Client: The target is an antibiotic biosynthesis monooxygenase from Streptomycetaceae, with this sequence: MSVQATNTFHTKPGRAGELISTLRRVLPDTLTHGGCEEIRLWRDQDDEDRVVSITRWTTRGDYESYLTWREGTGDTAMFRELLTEDMEVRYYDEVFTAEA

The starting minibinder is: EKPLSEEDKKEFIKLSKELSDLTEKAYEEAKKGNPKEAEKFYKEALKRLIKAIESFKKKIKKGGYDKKFAELILRNLYAYKRYLKEELQ

Computed backbone of the complex, before any changes:
């Protein structure tokens, strides 16, 4: 069963648009990493300075391998320049789904 | 019947870096007001991706990959191709 991973970005005031633009530019290469099933980028409706990437992976290890690669590119340092705190990564199993 | 080999993983990581470098150059040139230069870098990225897609399709035909996993990878590569084509328009 796939793993859903979230990576939460808490941007400096007014910098969420810049983070989103940066992520839109760099995240598509995630598609070339094995195990990536889906990439979605979401912005909090109530906190304009909070952005989350929501990705699905065949295994947690596939996502962790991707994160190690991304860190090696220097991109995460670029993201941190826009953030007030470290990125938070969490992993979820799907426990239920209902579809329309 | 298996996920990517270590050699395949290294190849895709190399491709990812090459595409990332090219699209970053394209973004930088577009930002400078050089749309023709930006287009050149996006076209090179697209060319390398198409070559990688064709190479992987040949490897799939030789066998040894899980069919659903290979289809996932190809779907992702085609999605990235679509992204690059949209940047060129």
């Amino acid at each position: 069963m796939s793993v859903q991973a979230t990576n939460t970005f808490h941007t400096k005031p007014g910098r969420a648009g810049e983070l989103i633009s940066t992520l839109r530019r760099v995240l598509p290469d995630t598609l070339t990493h094995g195990g990536c099933e889906e990439i979605r980028l979401w912005r909090d409706q109530d906190d304009e300075d909070r952005v989350v990437s929501i990705t699905r992976w065949t295994t947690r290890g596939d996502y962790e391998s991707y994160l190690t690669w991304r860190e090696g590119t220097g991109d995460t340092a670029m993201f941190r320049e826009l953030l007030t705190e470290d990125m938070e990564v969490r992993y979820y199993d799907e426990v239920f789904t209902a579809e329309a | 019947e298996k996920p990517l080999s270590e050699e395949d993983k290294k190849e895709f990581i190399k491709l990812s870096k090459e595409l990332s470098d090219l699209t970053e150059k394209a973004y930088e040139e577009a930002k400078k007001g050089n749309p023709k230069e930006a287009e050149k870098f996006y076209k090179e990225a697209l060319k390398r991706l198409i070559k990688a897609i064709e190479s992987f399709k040949k490897k799939i035909k030789k066998g040894g990959y899980d069919k659903k996993f290979a289809e996932l990878i190809l779907r992702n590569l085609y999605a990235y191709k679509r992204y690059l084509k949209e940047e060129l328009q």

Consultant: Every structure and effect we discuss comes from a computer model's assessment of the interface, not from measurement.

Client: The binder's Phe69, in helix 3, only grazes target Gly35. If we introduce F69Y, should we expect an improvement?

Consultant: Yes, an improvement is expected, and this design becomes the parent sequence. Tyr69 lies against target Gly34, Gly35 and Thr58 and hydrogen-bonds to the Gly35 backbone. The added hydroxyl probably anchors the ring on this loop, where glycines leave the backbone accessible.

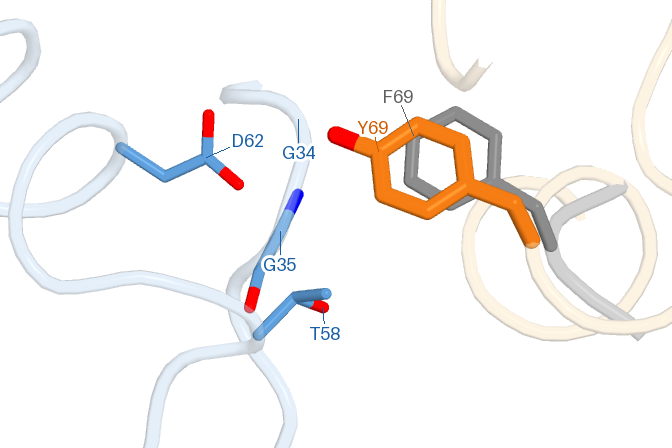
F69Y beside target Gly34, Gly35, Thr58 and Asp62, with the old side chain gray, the new one orange and target residues blue. Throughout, dashed lines are the polar contacts of just the one model drawn; only those that persist from model to model count as bonds in the text.

Client: Binder Leu4 brushes target Gly34, Tyr27 rests on target Arg25, and Tyr80 covers target Pro28, Asp29 and Thr32. Is L4E/Y27W/Y80W a gain-of-affinity change?

Consultant: No, predicted affinity falls sharply, and the model cannot place the binder reliably. The tryptophans may be too bulky, but no single change can be blamed.

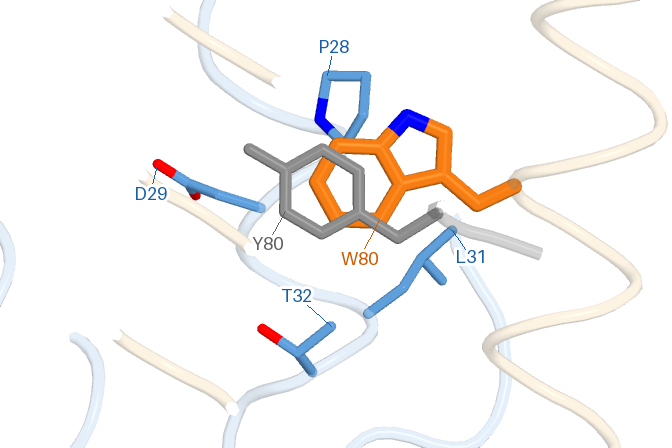
Y80W beside target Pro28, Asp29, Leu31 and Thr32.

Client: Binder Leu72 sits against target Gly35, Cys36 and Glu37. Does L72N give better affinity than the parent sequence has?

Consultant: No, much poorer predicted affinity, with no dependable binding position. A shorter, polar asparagine probably cannot replace leucine's nonpolar cover over this stretch.

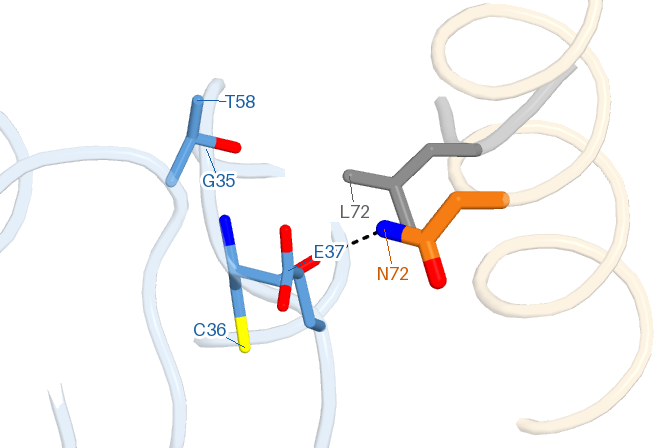
L72N beside target Gly35, Cys36, Glu37 and Thr58.

Client: Binder Ser16 hydrogen-bonds to target Thr32 and His33 and touches Trp69. If we change it along with Tyr27 and Leu72, as S16N/Y27F/L72Q, should the binder improve?

Consultant: No, expect a large decline and an uncertain placement. Another polar residue at binder position 72 fits the previous result, though the other changes may contribute.

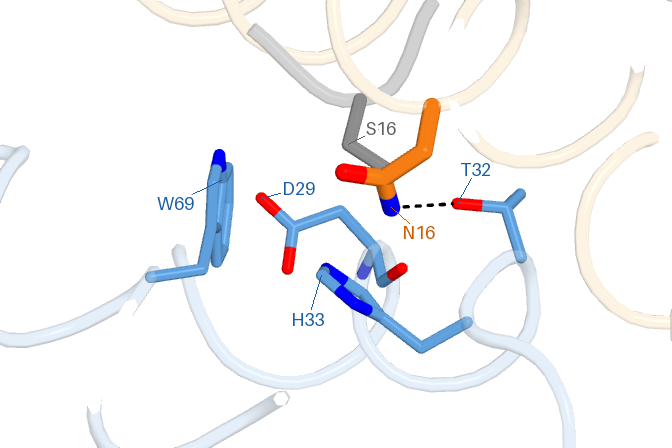
S16N beside target Asp29, Thr32, His33 and Trp69.

Client: Is S16L/Y69E/Y80M a gain-of-affinity change? It replaces that serine and the binder tyrosines on target Gly35 and Thr32.

Consultant: No, it greatly reduces predicted affinity, and no convincing complex emerges. Losing both aromatic rings could be costly, but their effects cannot be separated from the serine's.

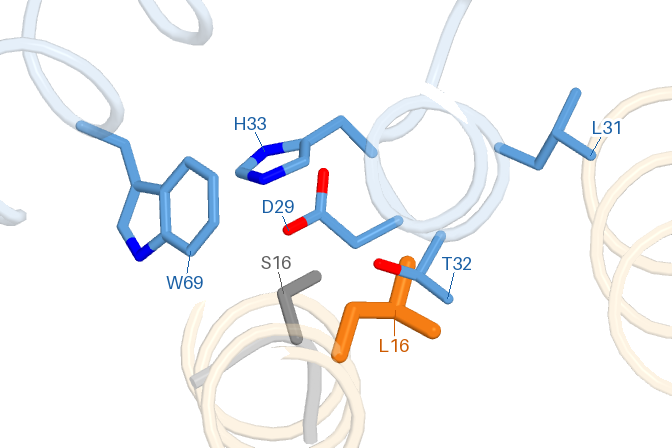
S16L, overlaid on the parent's pose, beside target Asp29, Thr32, His33 and Trp69.

Client: Binder Leu15 has no consistent target contact, and Ser20 just reaches target Asp29. Does L15V/S20L beat the parent sequence on affinity?

Consultant: No, predicted affinity is far poorer, and the docking is unresolved. The original contacts explain little. Valine may weaken helix 1, or leucine may suit the acidic neighbor poorly.

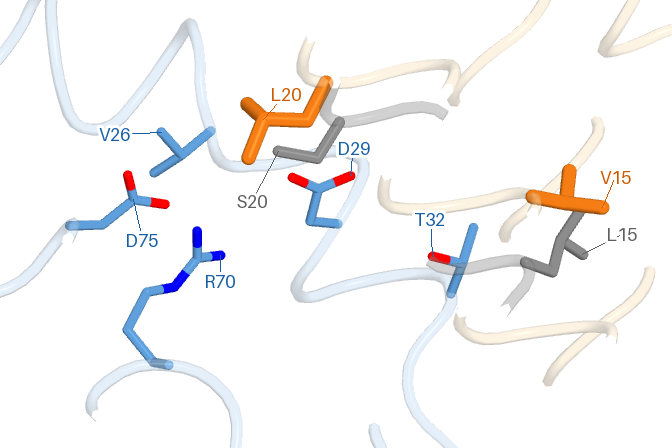
L15V/S20L near target Val26, Asp29, Thr32, Arg70 and Asp75.

Client: Binder Arg75 and Asn76 hydrogen-bond to the target backbone at Glu37 and Cys36 respectively, while Leu77 touches target Thr32. Should we expect R75K/N76H/L77N to help?

Consultant: No, expect a steep decline, with no trustworthy arrangement. Backbone hydrogen bonds need precise reach and direction, so even similar residues may miss them, though none of these changes is isolated.

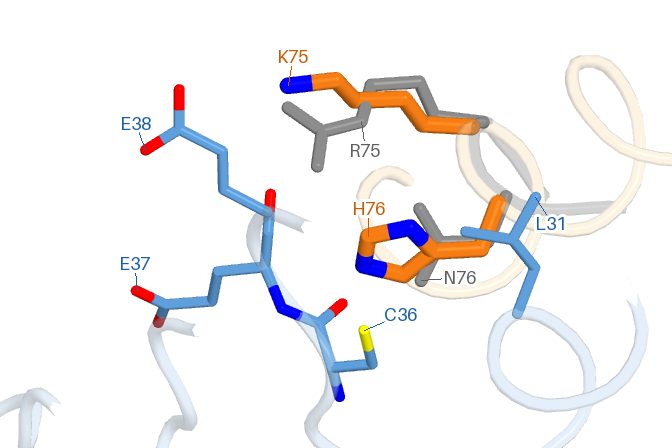
R75K and N76H, overlaid on the parent's pose, beside target Leu31, Cys36, Glu37 and Glu38.

Client: Is L15D a gain-of-affinity change at that binder leucine with no regular target partner?

Consultant: No, it reduces predicted affinity and leaves the placement in doubt. Contacts do not explain this. Aspartate, like valine, favors helices less than leucine does, so the binder's own fold may suffer.

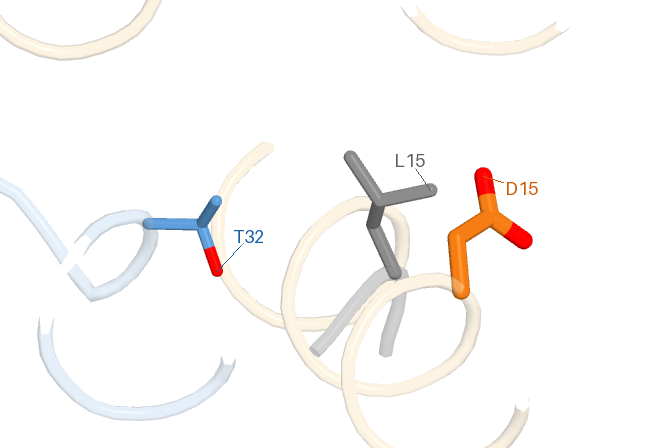
L15D near target Thr32.

Client: Besides its backbone bond, binder Asn76 leans on target Leu31. Does N76M give better affinity than the parent sequence has?

Consultant: No, far poorer predicted affinity, without a credible complex. Methionine cannot reproduce the amide's hydrogen bond to target Cys36, which probably helps locate helix 3.

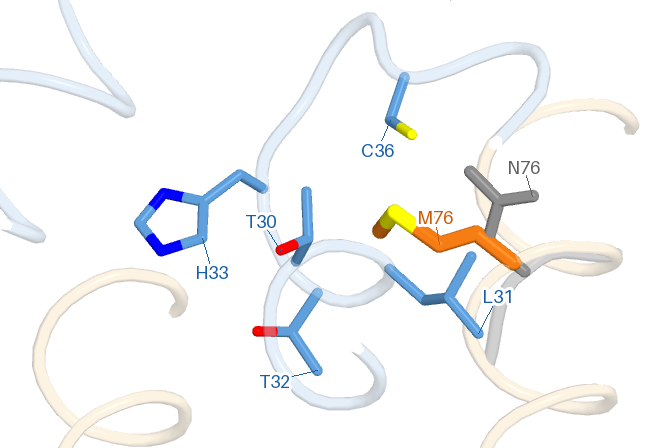
N76M, overlaid on the parent's pose, beside target Leu31, Thr32 and Cys36.

Client: Binder Ser20 skims target Asp29, and Tyr83 rests on target Pro28. If we introduce S20K/Y83L, should the binder improve?

Consultant: Yes, a large improvement is expected, making this the parent sequence. The binder shifts, and Lys20 meets target Val26 and forms a salt bridge with Asp75. Leu83 only brushes target Arg24 and Leu27, while binder Ser16 trades target His33 and Trp69 for Pro28 and Asp29. The charge pairing is a plausible cause, but the changes come together.

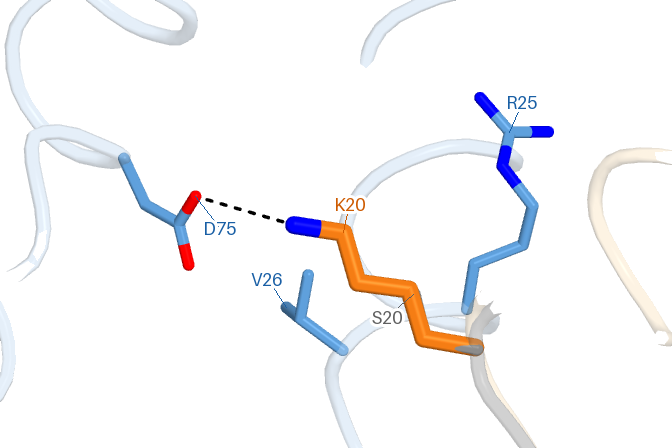
S20K, with the old binder overlaid on the new pose, beside target Arg25, Val26 and Asp75.

Client: Binder Thr23 grazes target Arg25, and Asn76 now bonds to the backbone of target Leu31 and Cys36. Is T23Y/N76Y a gain-of-affinity change?

Consultant: No, predicted affinity drops heavily. The binder moves, with Tyr23 hydrogen-bonding to target Arg24 and Tyr76 lying on target Pro28, Asp29 and Thr32. These contacts apparently cannot make up for the lost backbone bonds.

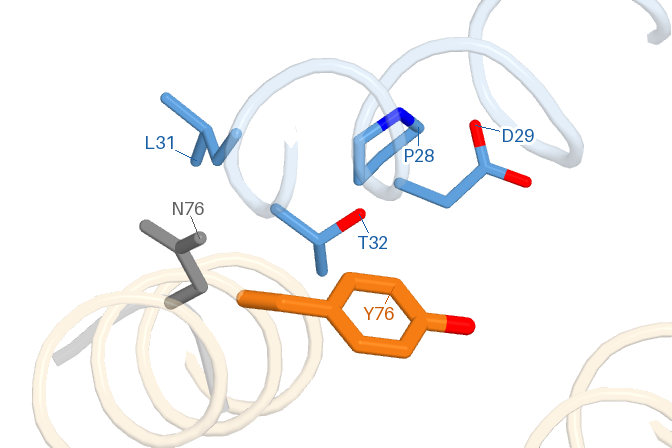
N76Y, with the old binder overlaid on the new pose, beside target Pro28, Asp29, Leu31 and Thr32.

Client: Does N76F alone, replacing that same backbone-bonding asparagine, beat the parent sequence on affinity?

Consultant: No, predicted affinity is much poorer, and the binder finds no clear seat. With histidine, methionine and tyrosine also faring badly, this position seems to need a compact polar amide.

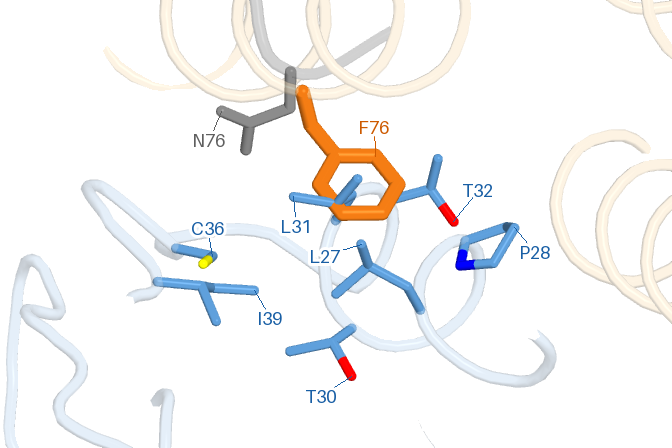
N76F, overlaid on the parent's pose, beside target Pro28, Leu31, Thr32 and Cys36.

Client: Binder Leu19 touches target Pro28, Leu72 covers target Gly35 and Glu37, and Glu87 pairs with target Arg24. Should we expect L19I/L72Y/E87Q to help?

Consultant: No, expect a large decline. The binder shifts, Ile19 and Gln87 have no lasting target contact, and Tyr72 keeps only target Glu37. Lost packing and the lost salt bridge may both matter.

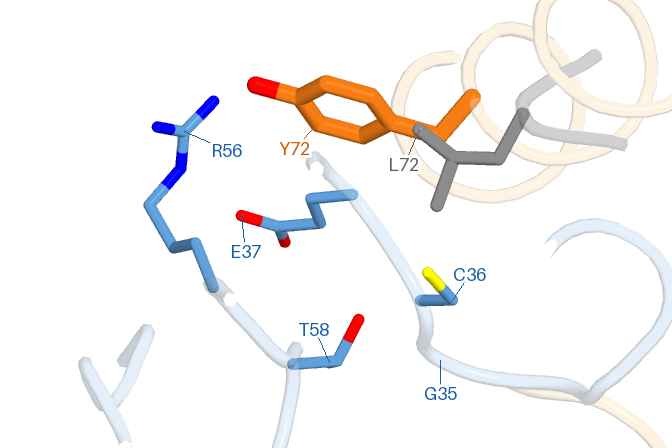
L72Y beside target Gly35, Cys36, Glu37 and Thr58.

Client: Binder Pro3 has no stable target contact, Ser16 hydrogen-bonds to target Pro28 and Asp29, and Thr23 brushes target Arg25. Is P3L/S16G/T23K a gain-of-affinity change?

Consultant: Yes, predicted affinity improves greatly, and this becomes the parent sequence. The binder repositions so that its Lys23 and Lys20 both form salt bridges with target Asp29. Gly16 lightly touches target Thr32 and Trp69, and Leu3 makes no regular contact. A smaller residue may let helix 1 settle while the lysines engage the acid, though the credit cannot be divided.

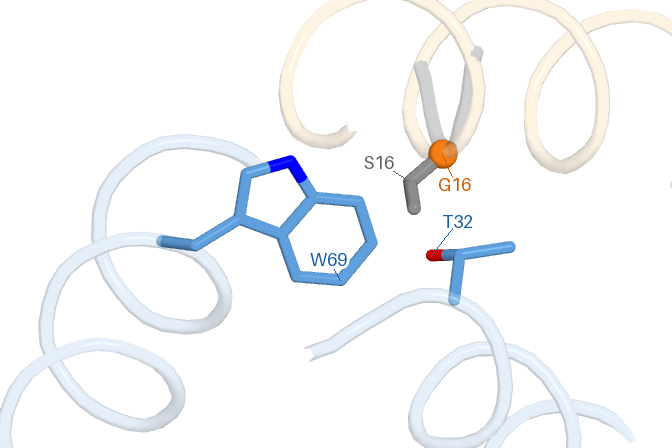
S16G, with the old binder overlaid on the new pose, beside target Thr32 and Trp69.

Client: Given binder Gly16's light contact with target Thr32 and Trp69, does G16A give better affinity than the parent sequence has?

Consultant: No, predicted affinity is about equal, so glycine stays. Ala16 rests on target Trp69, and binder Tyr80 gains contact with target Pro28. There seems to be room for a methyl group but little reward.

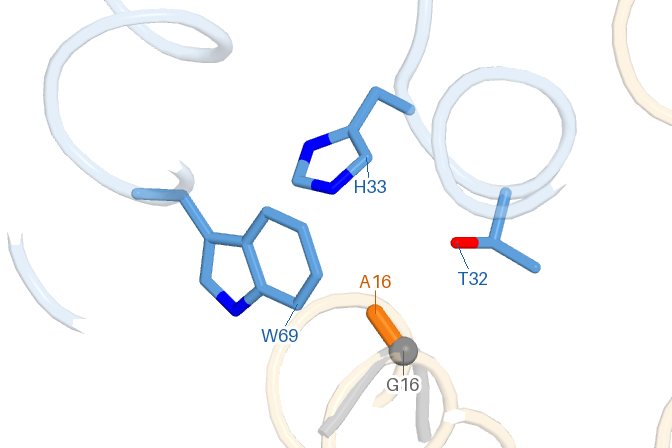
G16A beside target Thr32, His33 and Trp69.

Client: Binder Tyr27 hydrogen-bonds to target Arg25, Tyr69 bonds to target Gly35 and now Asp62, and Leu72 covers target Gly35 through Glu37. Should Y27N/Y69W/L72F improve the binder?

Consultant: No, expect a severe decline, with no reliable docking. Both tyrosine hydroxyls disappear, and larger side chains may crowd the target's glycine loop. Any of these could be responsible.

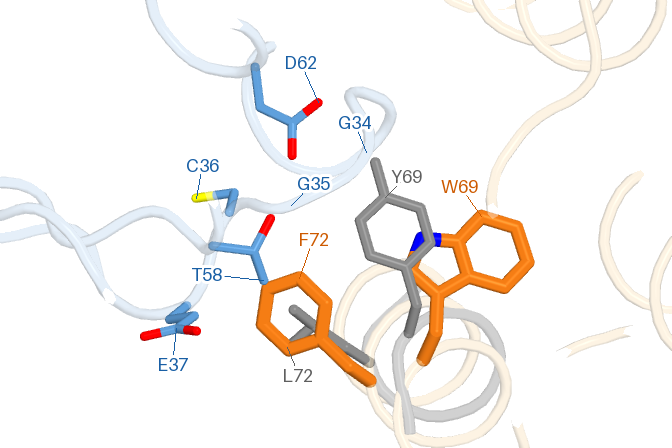
Y69W and L72F, overlaid on the parent's pose, beside target Gly34, Gly35, Cys36, Glu37, Thr58 and Asp62.

Client: Binder Lys20 pairs with target Asp29 and Asp75 and touches Trp69 and Thr73, with the positive Arg70 close by. Is K20Y a gain-of-affinity change?

Consultant: No, it reduces predicted affinity. Tyr20 keeps the packing and hydrogen-bonds to target Asp75, but the salt bridges vanish. Positive charge therefore seems valuable here, despite the nearby arginine.

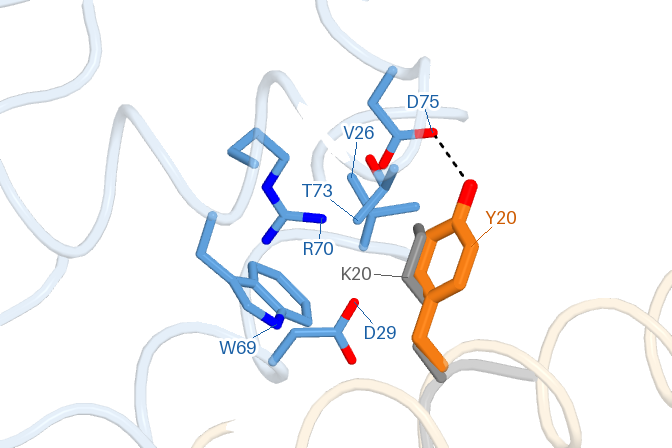
K20Y beside target Asp29, Trp69, Arg70, Thr73 and Asp75.

Client: Binder Lys17 only just reaches target Trp69. Does K17D beat the parent sequence on affinity?

Consultant: No, predicted affinity is about the same, so lysine stays. Asp17 hydrogen-bonds to target Trp69, but a bond at the interface's edge may gain little over one to water.

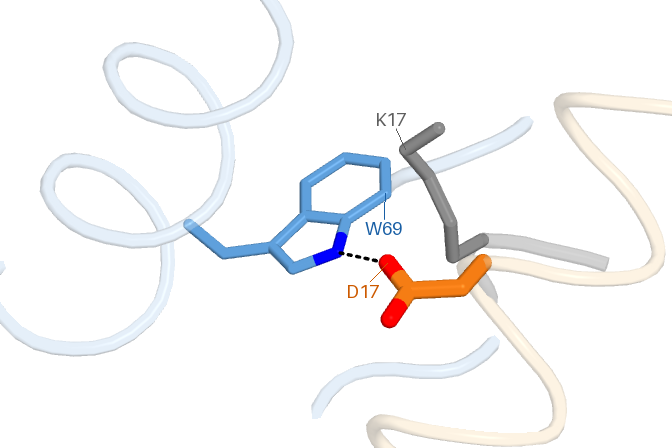
K17D beside target Trp69.

Client: Which design is best overall?

Consultant: The one carrying P3L/S16G/S20K/T23K/F69Y/Y83L, which is predicted to bind far better than the start and has a confidently modelled interface: EKLLSEEDKKEFIKLGKELKDLKEKAYEEAKKGNPKEAEKFYKEALKRLIKAIESFKKKIKKGGYDKKYAELILRNLYAYKRLLKEELQ

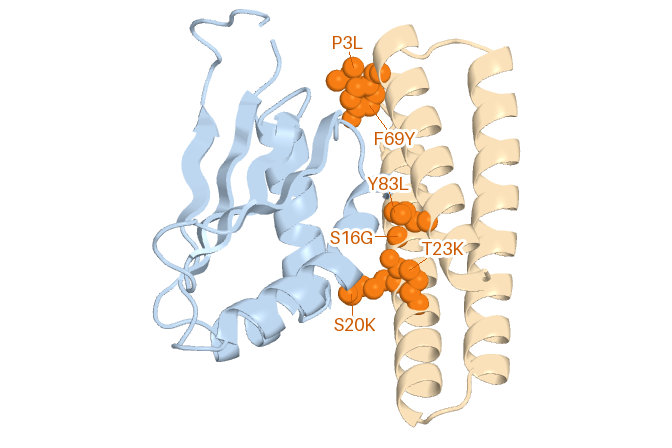
The whole final complex, with the target pale blue, the binder pale orange and the side chains that differ from the start as orange spheres.

Client: What does this target want from a binder?

Consultant: On the binder's helix 3, the predictions favor Tyr69 and Leu72 over the target stretch from Gly34 to Glu37, with Asn76 and Arg75 hydrogen-bonding to its backbone. Tyr80 covers target Asp29, Leu31 and Thr32, and Leu83 rests on target Pro28. On helix 1, they favor lysines at 20 and 23 facing the target's aspartates, glycine or alanine at 16, Ile13 against target Trp69, and Tyr27 on target Arg25.

Single changes give the firmest support to the tyrosine at 69, leucine at 72, asparagine at 76 and lysine at 20. The predictions argue against a polar residue at 72, a bulky or nonpolar one at 76, losing the charge at 20, and putting aspartate at 15, even though that position makes no steady contact with the target.